Minibinder edits against an Actinopolyspora DUF6879 domain-containing protein

Target sequence: MTECTITGRDELRRLFTRFRDSAFRLEVHRHYQGSDGAEPLHRFLTGQPPDDTWIHPWLETVRSRTEHGARFQRVRVLAEPMTSYQLYARALALRCNIPAGEDIRTLSESRAGELELPGHDFWMFDARWVTTMHFDESGNFTGAEFITASDTVSQYREWARIAWQHSTSYETSPMGT

Starting binder, 66 residues: MTFVEKLYEANGNDEQKAMSALFDMSGDFQNRAAKKGSKEQEKKVKEIFSKLRKEMFDFFDELDKQ

The target site combines helical residues (E11, R14, L15, R18), strand residues (R128, W129, F146) and loop residues (R20, D126, T148, A149). It is rich in arginine, with some hydrophobic side chains, and the binder meets it with helices 2 and 3.

All structures and the effects of all edits are computed, not measured. Each round edits the parent, the best design so far. Edited positions always belong to the binder.

Round 1. E15Y and F57G change a salt bridge to target R18 and a ring lying against target R14, L15 and R18. In this variant, predicted binding is far weaker than in the parent. No reliable pose emerges. Losing both a charge pair and a large nonpolar side chain could explain this, but their shares are unknown.

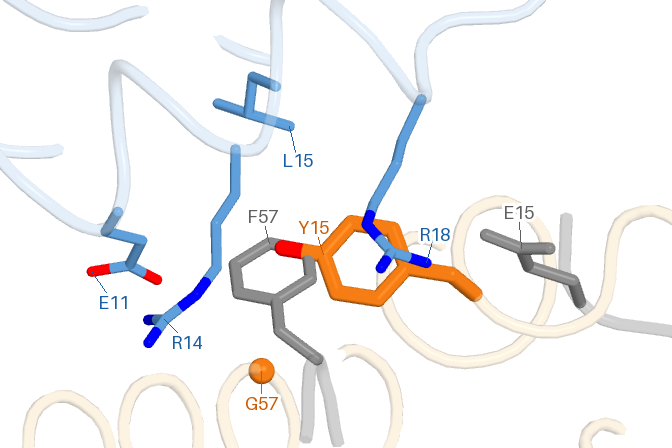
F57G and E15Y near target E11, R14, L15 and R18, with old side chains gray, new ones orange and target residues blue. Throughout, dashed lines are the polar contacts of just the one model drawn; the text follows the consensus of the predictions, so the two can differ.

Round 2. K54A and F60E replace a lysine near the like charge of target R14 and a ring resting on target R18. With both edits, binding is likely to be poorer. A54 and E60 only graze those arginines, and the pose shifts, parting binder F23 from target W129. Any relief from repulsion apparently fails to offset the lost packing.

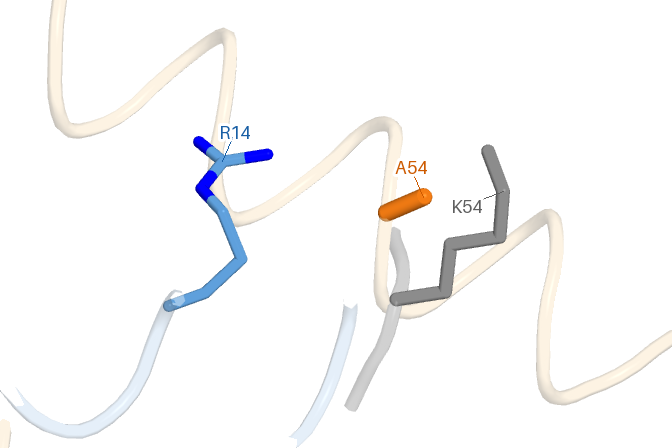
K54A beside target R14.

Round 3. E15G and R53Q alter the salt bridge to target R18 and an arginine that pairs with target E11 and lies on F146. The predicted verdict is severe impairment. The model cannot place the binder with confidence. Two charge pairs go at once, and glycine may also loosen helix 2.

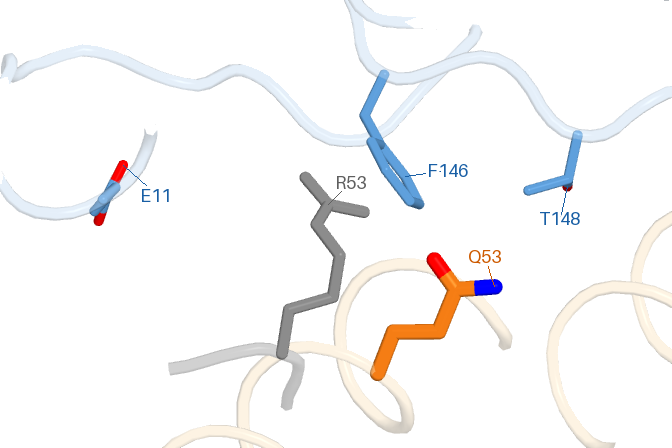
R53Q with target E11, F146 and T148.

Round 4. S20T and D61E edit a serine hydrogen-bonded to target R128 and an aspartate bridging target R14 and R18. Predicted affinity rises, and both edits are carried forward. T20 packs against R128, while E61 pairs with R14 alone. Threonine's extra methyl or glutamate's longer reach may improve the fit, though neither is tested separately.

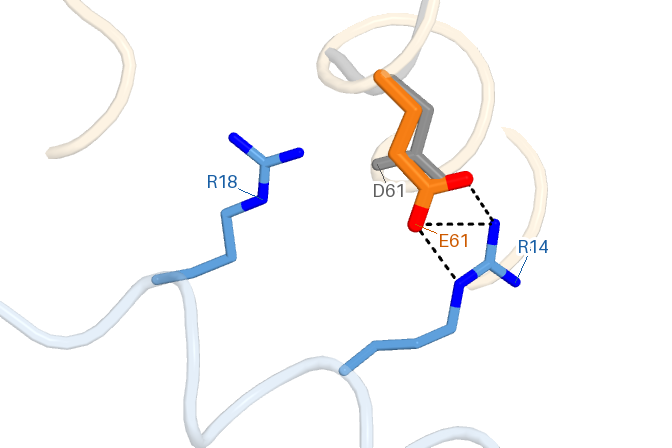
D61E with target R14 and R18.

Round 5. N31V replaces a helix 2 asparagine that only brushes target A149. The predicted call is enhanced binding, so V31 joins the parent. Valine settles against A149, and binder F23 gains contact with target F146. A small nonpolar side chain probably suits alanine's methyl group better than an amide does.

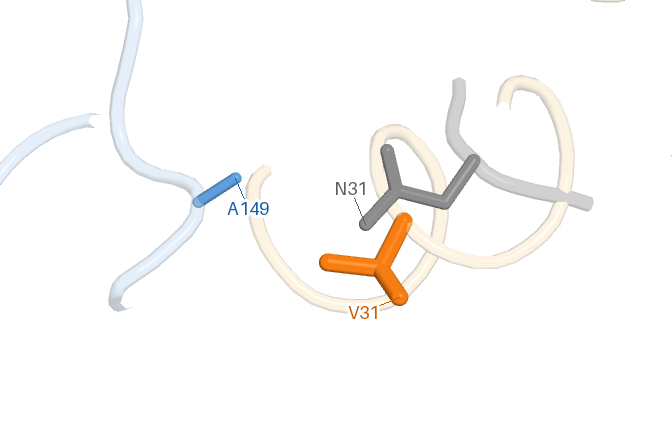
N31V beside target A149.

Round 6. R53K and D64S change the arginine on target E11 and F146 and an aspartate paired with target R18. Together they are expected to weaken the complex greatly. K53 touches E11 without a salt bridge and leaves F146, while S64 offers R18 only a hydrogen bond. Positive charge alone may not suffice at 53, although the edit at 64 could share the cost.

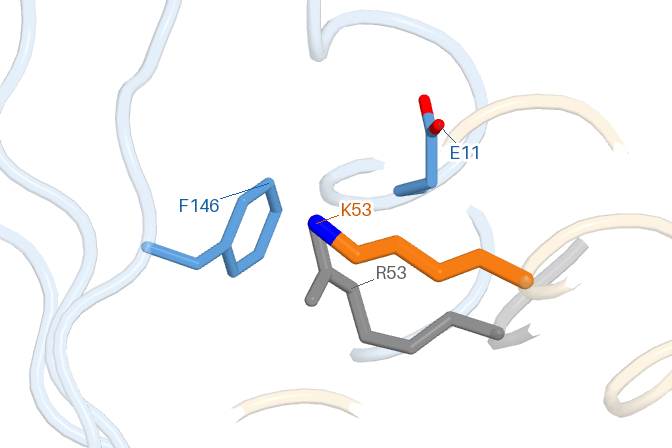
R53K with target E11 and F146.

Round 7. D58Y replaces a helix 3 aspartate that forms a salt bridge with target R14. The modelled bond with the target is weaker than the parent's. Y58 finds no lasting contact, which suggests that the charge pair is useful even with binder E61 also serving R14.

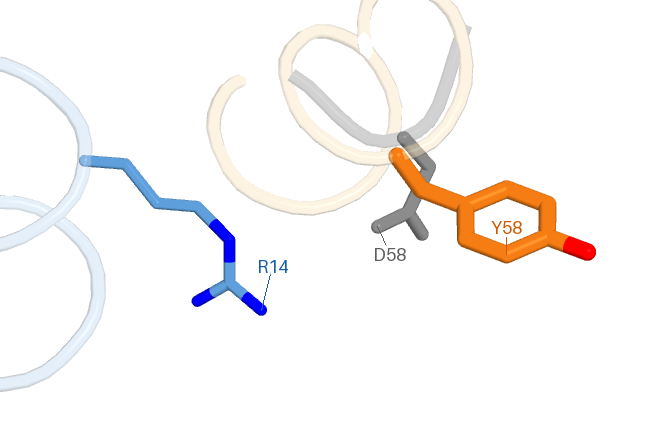
D58Y beside target R14.

Round 8. E15D shortens a glutamate that both pairs with target R18 and packs against it. Binding is likely to be poorer. D15 keeps the salt bridge but not the packing, and binder Q30 loses a hydrogen bond to the backbone of target F146. Since the charge is unchanged, reach probably matters here.

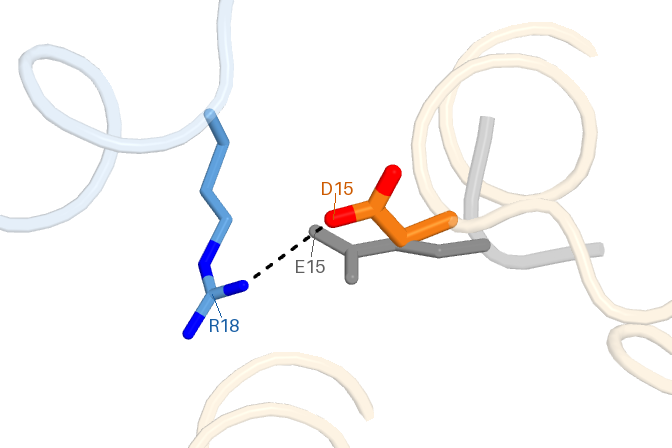
E15D beside target R18.

Round 9. L22M and R53F edit a leucine with no persistent target contact and the arginine on target E11 and F146. The forecast is a large impairment. M22 stays clear of the target, and F53 retains F146 but loses E11, while binder F23 leaves target L15. The missing salt bridge is a plausible cause, though an effect of M22 cannot be excluded.

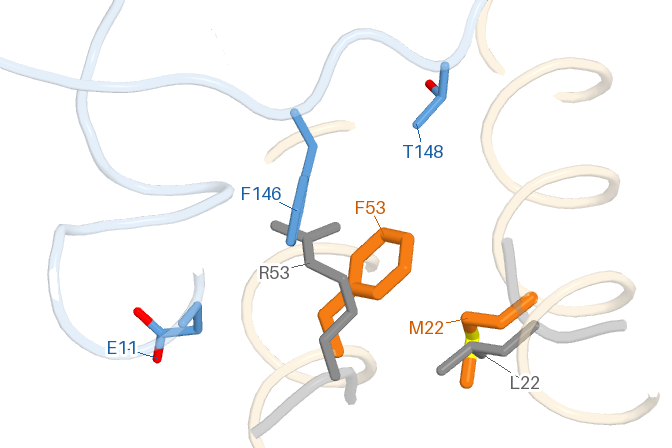
R53F and L22M with target E11, F146 and T148.

Round 10. F23M and S50D replace a ring nestled among target L15, W129, F146 and T148 and a serine skimming target T7. Predicted affinity falls sharply. M23 reaches only W129 and T148, and D50 makes no stable contact. Flexible methionine probably fills this hydrophobic patch less well, although D50 may contribute to the drop.

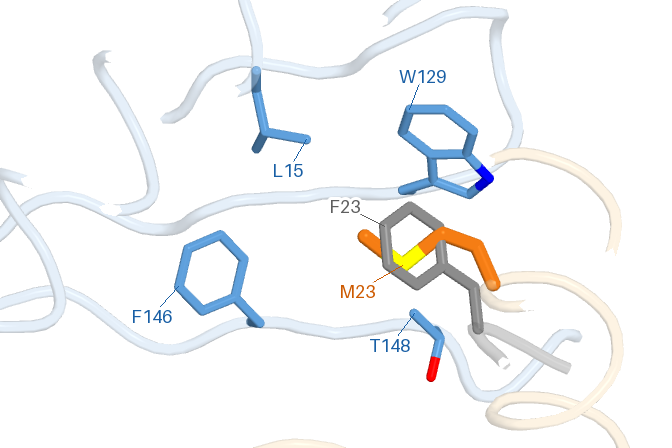
F23M among target L15, W129, F146 and T148.

Round 11. F23D and F60L change that same central ring and the ring on target R18. The predicted call is greatly reduced binding. No dependable pose is found. Burying a carboxylate among nonpolar groups is generally costly, making D23 the likelier culprit, but L60 is not tested alone.

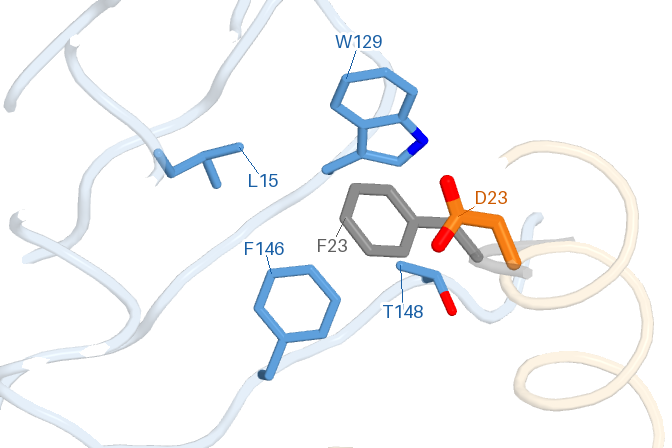
F23D, overlaid on the parent's pose, with target L15, W129, F146 and T148.

Round 12. Q16Y and D24S replace a glutamine hydrogen-bonded to the backbone of target R18 and an aspartate paired with target R128. They are expected to strengthen the complex, and both enter the parent. Y16 lies against target R20, R128 and W129 and hydrogen-bonds to D126 and R128. Binder T20 now touches W129, while S24 has no regular partner. Tyrosine's broad ring and polar tip plausibly outweigh the lost salt bridge, though the edits are not separated.

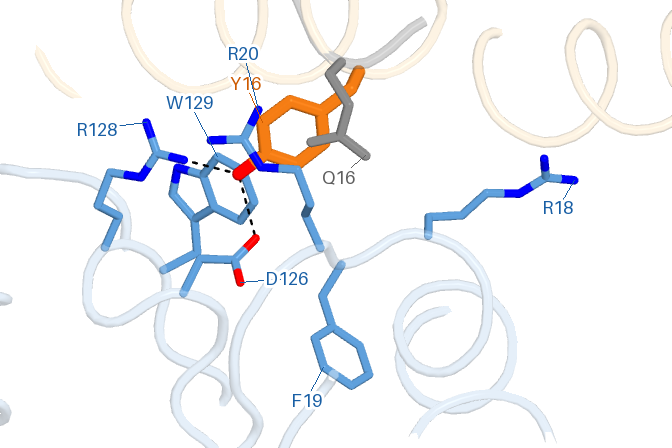
Q16Y with target R18, R20, D126, R128 and W129.

Round 13. R53Q, this time alone, neutralizes the arginine that packs against target E11 and F146 and pairs with E11. Predicted binding is weaker than in the parent. Q53 preserves both packing contacts but not the salt bridge. Every replacement modelled in a bound pose loses this bridge, and the single edit is the clearest sign that it matters.

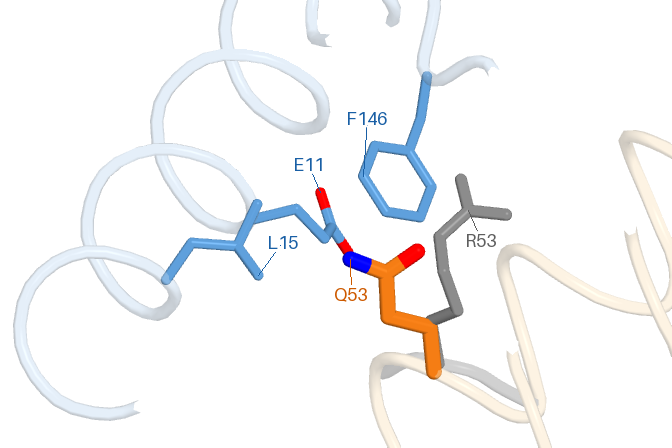
R53Q with target E11, L15 and F146.

Round 14. K54R swaps a lysine in marginal contact with target R14. Binding is likely to be comparable, so the parent keeps K54. R54 merely skirts target T7 and R14, and exchanging positive side chains at this edge seems to matter little.

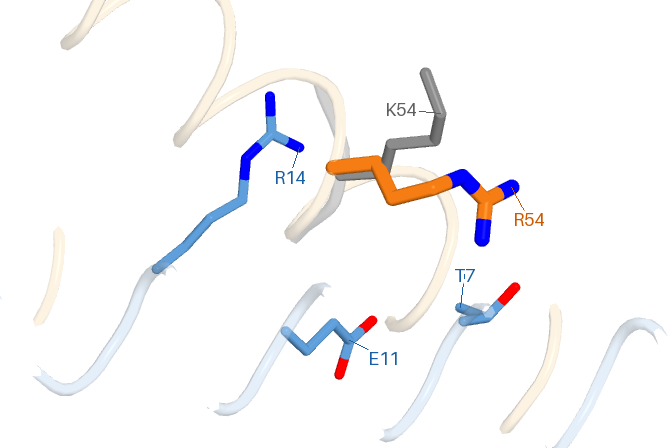
K54R with target T7, E11 and R14.

Round 15. E15Y and K54D change the glutamate paired with target R18 and the lysine bordering target R14. The predicted verdict is heavy impairment. Y15 moves onto target R20 and W129, D54 pairs with R18, and binder Y16 loses its hydrogen bond to target R128. These exchanged partners suggest a less favorable seating, though the contacts do not fully explain the size of the loss.

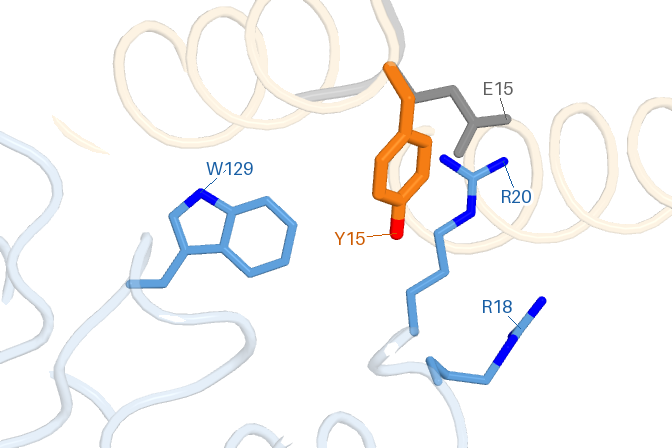
E15Y, with the parent overlaid on the new pose, near target R18, R20 and W129.

Round 16. S26R and E61A edit a serine just touching target T148 and a glutamate paired with target R14. Predicted affinity falls steeply. The binder's placement becomes uncertain. Removing an acid and adding a bulky cation may both be unwelcome at this arginine-rich site.

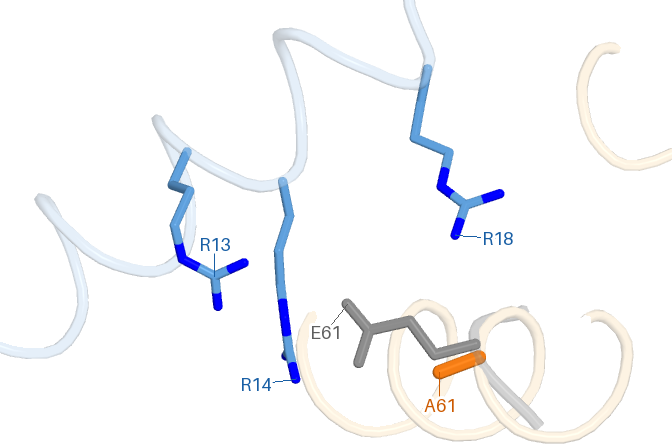
E61A, overlaid on the parent's pose, with target R13, R14 and R18.

The best design is the round 12 variant, which carries Q16Y, S20T, D24S, N31V and D61E. It has a confidently modelled interface and is predicted to bind far better than the start.

Final sequence: MTFVEKLYEANGNDEYKAMTALFSMSGDFQVRAAKKGSKEQEKKVKEIFSKLRKEMFDFFEELDKQ

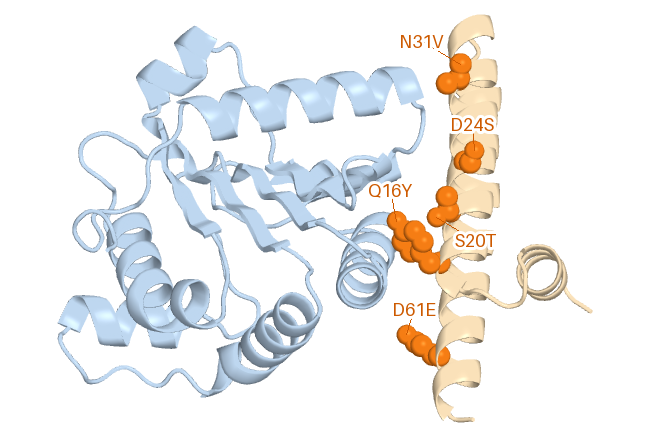
The final complex, with the target pale blue, the binder pale orange and changed side chains as orange spheres.

Against this target, the predictions favor aromatic packing surrounded by matched charges. On binder helix 2, that means F23 on target L15, W129, F146 and T148, and Y16 among R20, D126, R128 and W129. Binder M19 and T20 add packing on W129, and a small hydrophobic residue at 31 suits target A149. On helix 3, binder F57 and F60 cover the target's R14, L15 and R18 region, and arginine at 53 supplies both a charge for E11 and a surface for F146. Acids at binder 58 and 61 meet target R14, while those at 15 and 64 meet R18, with glutamate preferred to aspartate at 15.

The predictions argue against replacing binder R53, shortening E15 or trading D58 for a ring. Paired edits also warn, less directly, against giving up the phenylalanines at 23, 57 and 60 or the acids at 15, 61 and 64. Position 54 accepts lysine or arginine, and the acid at 24 appears dispensable when Y16 is present.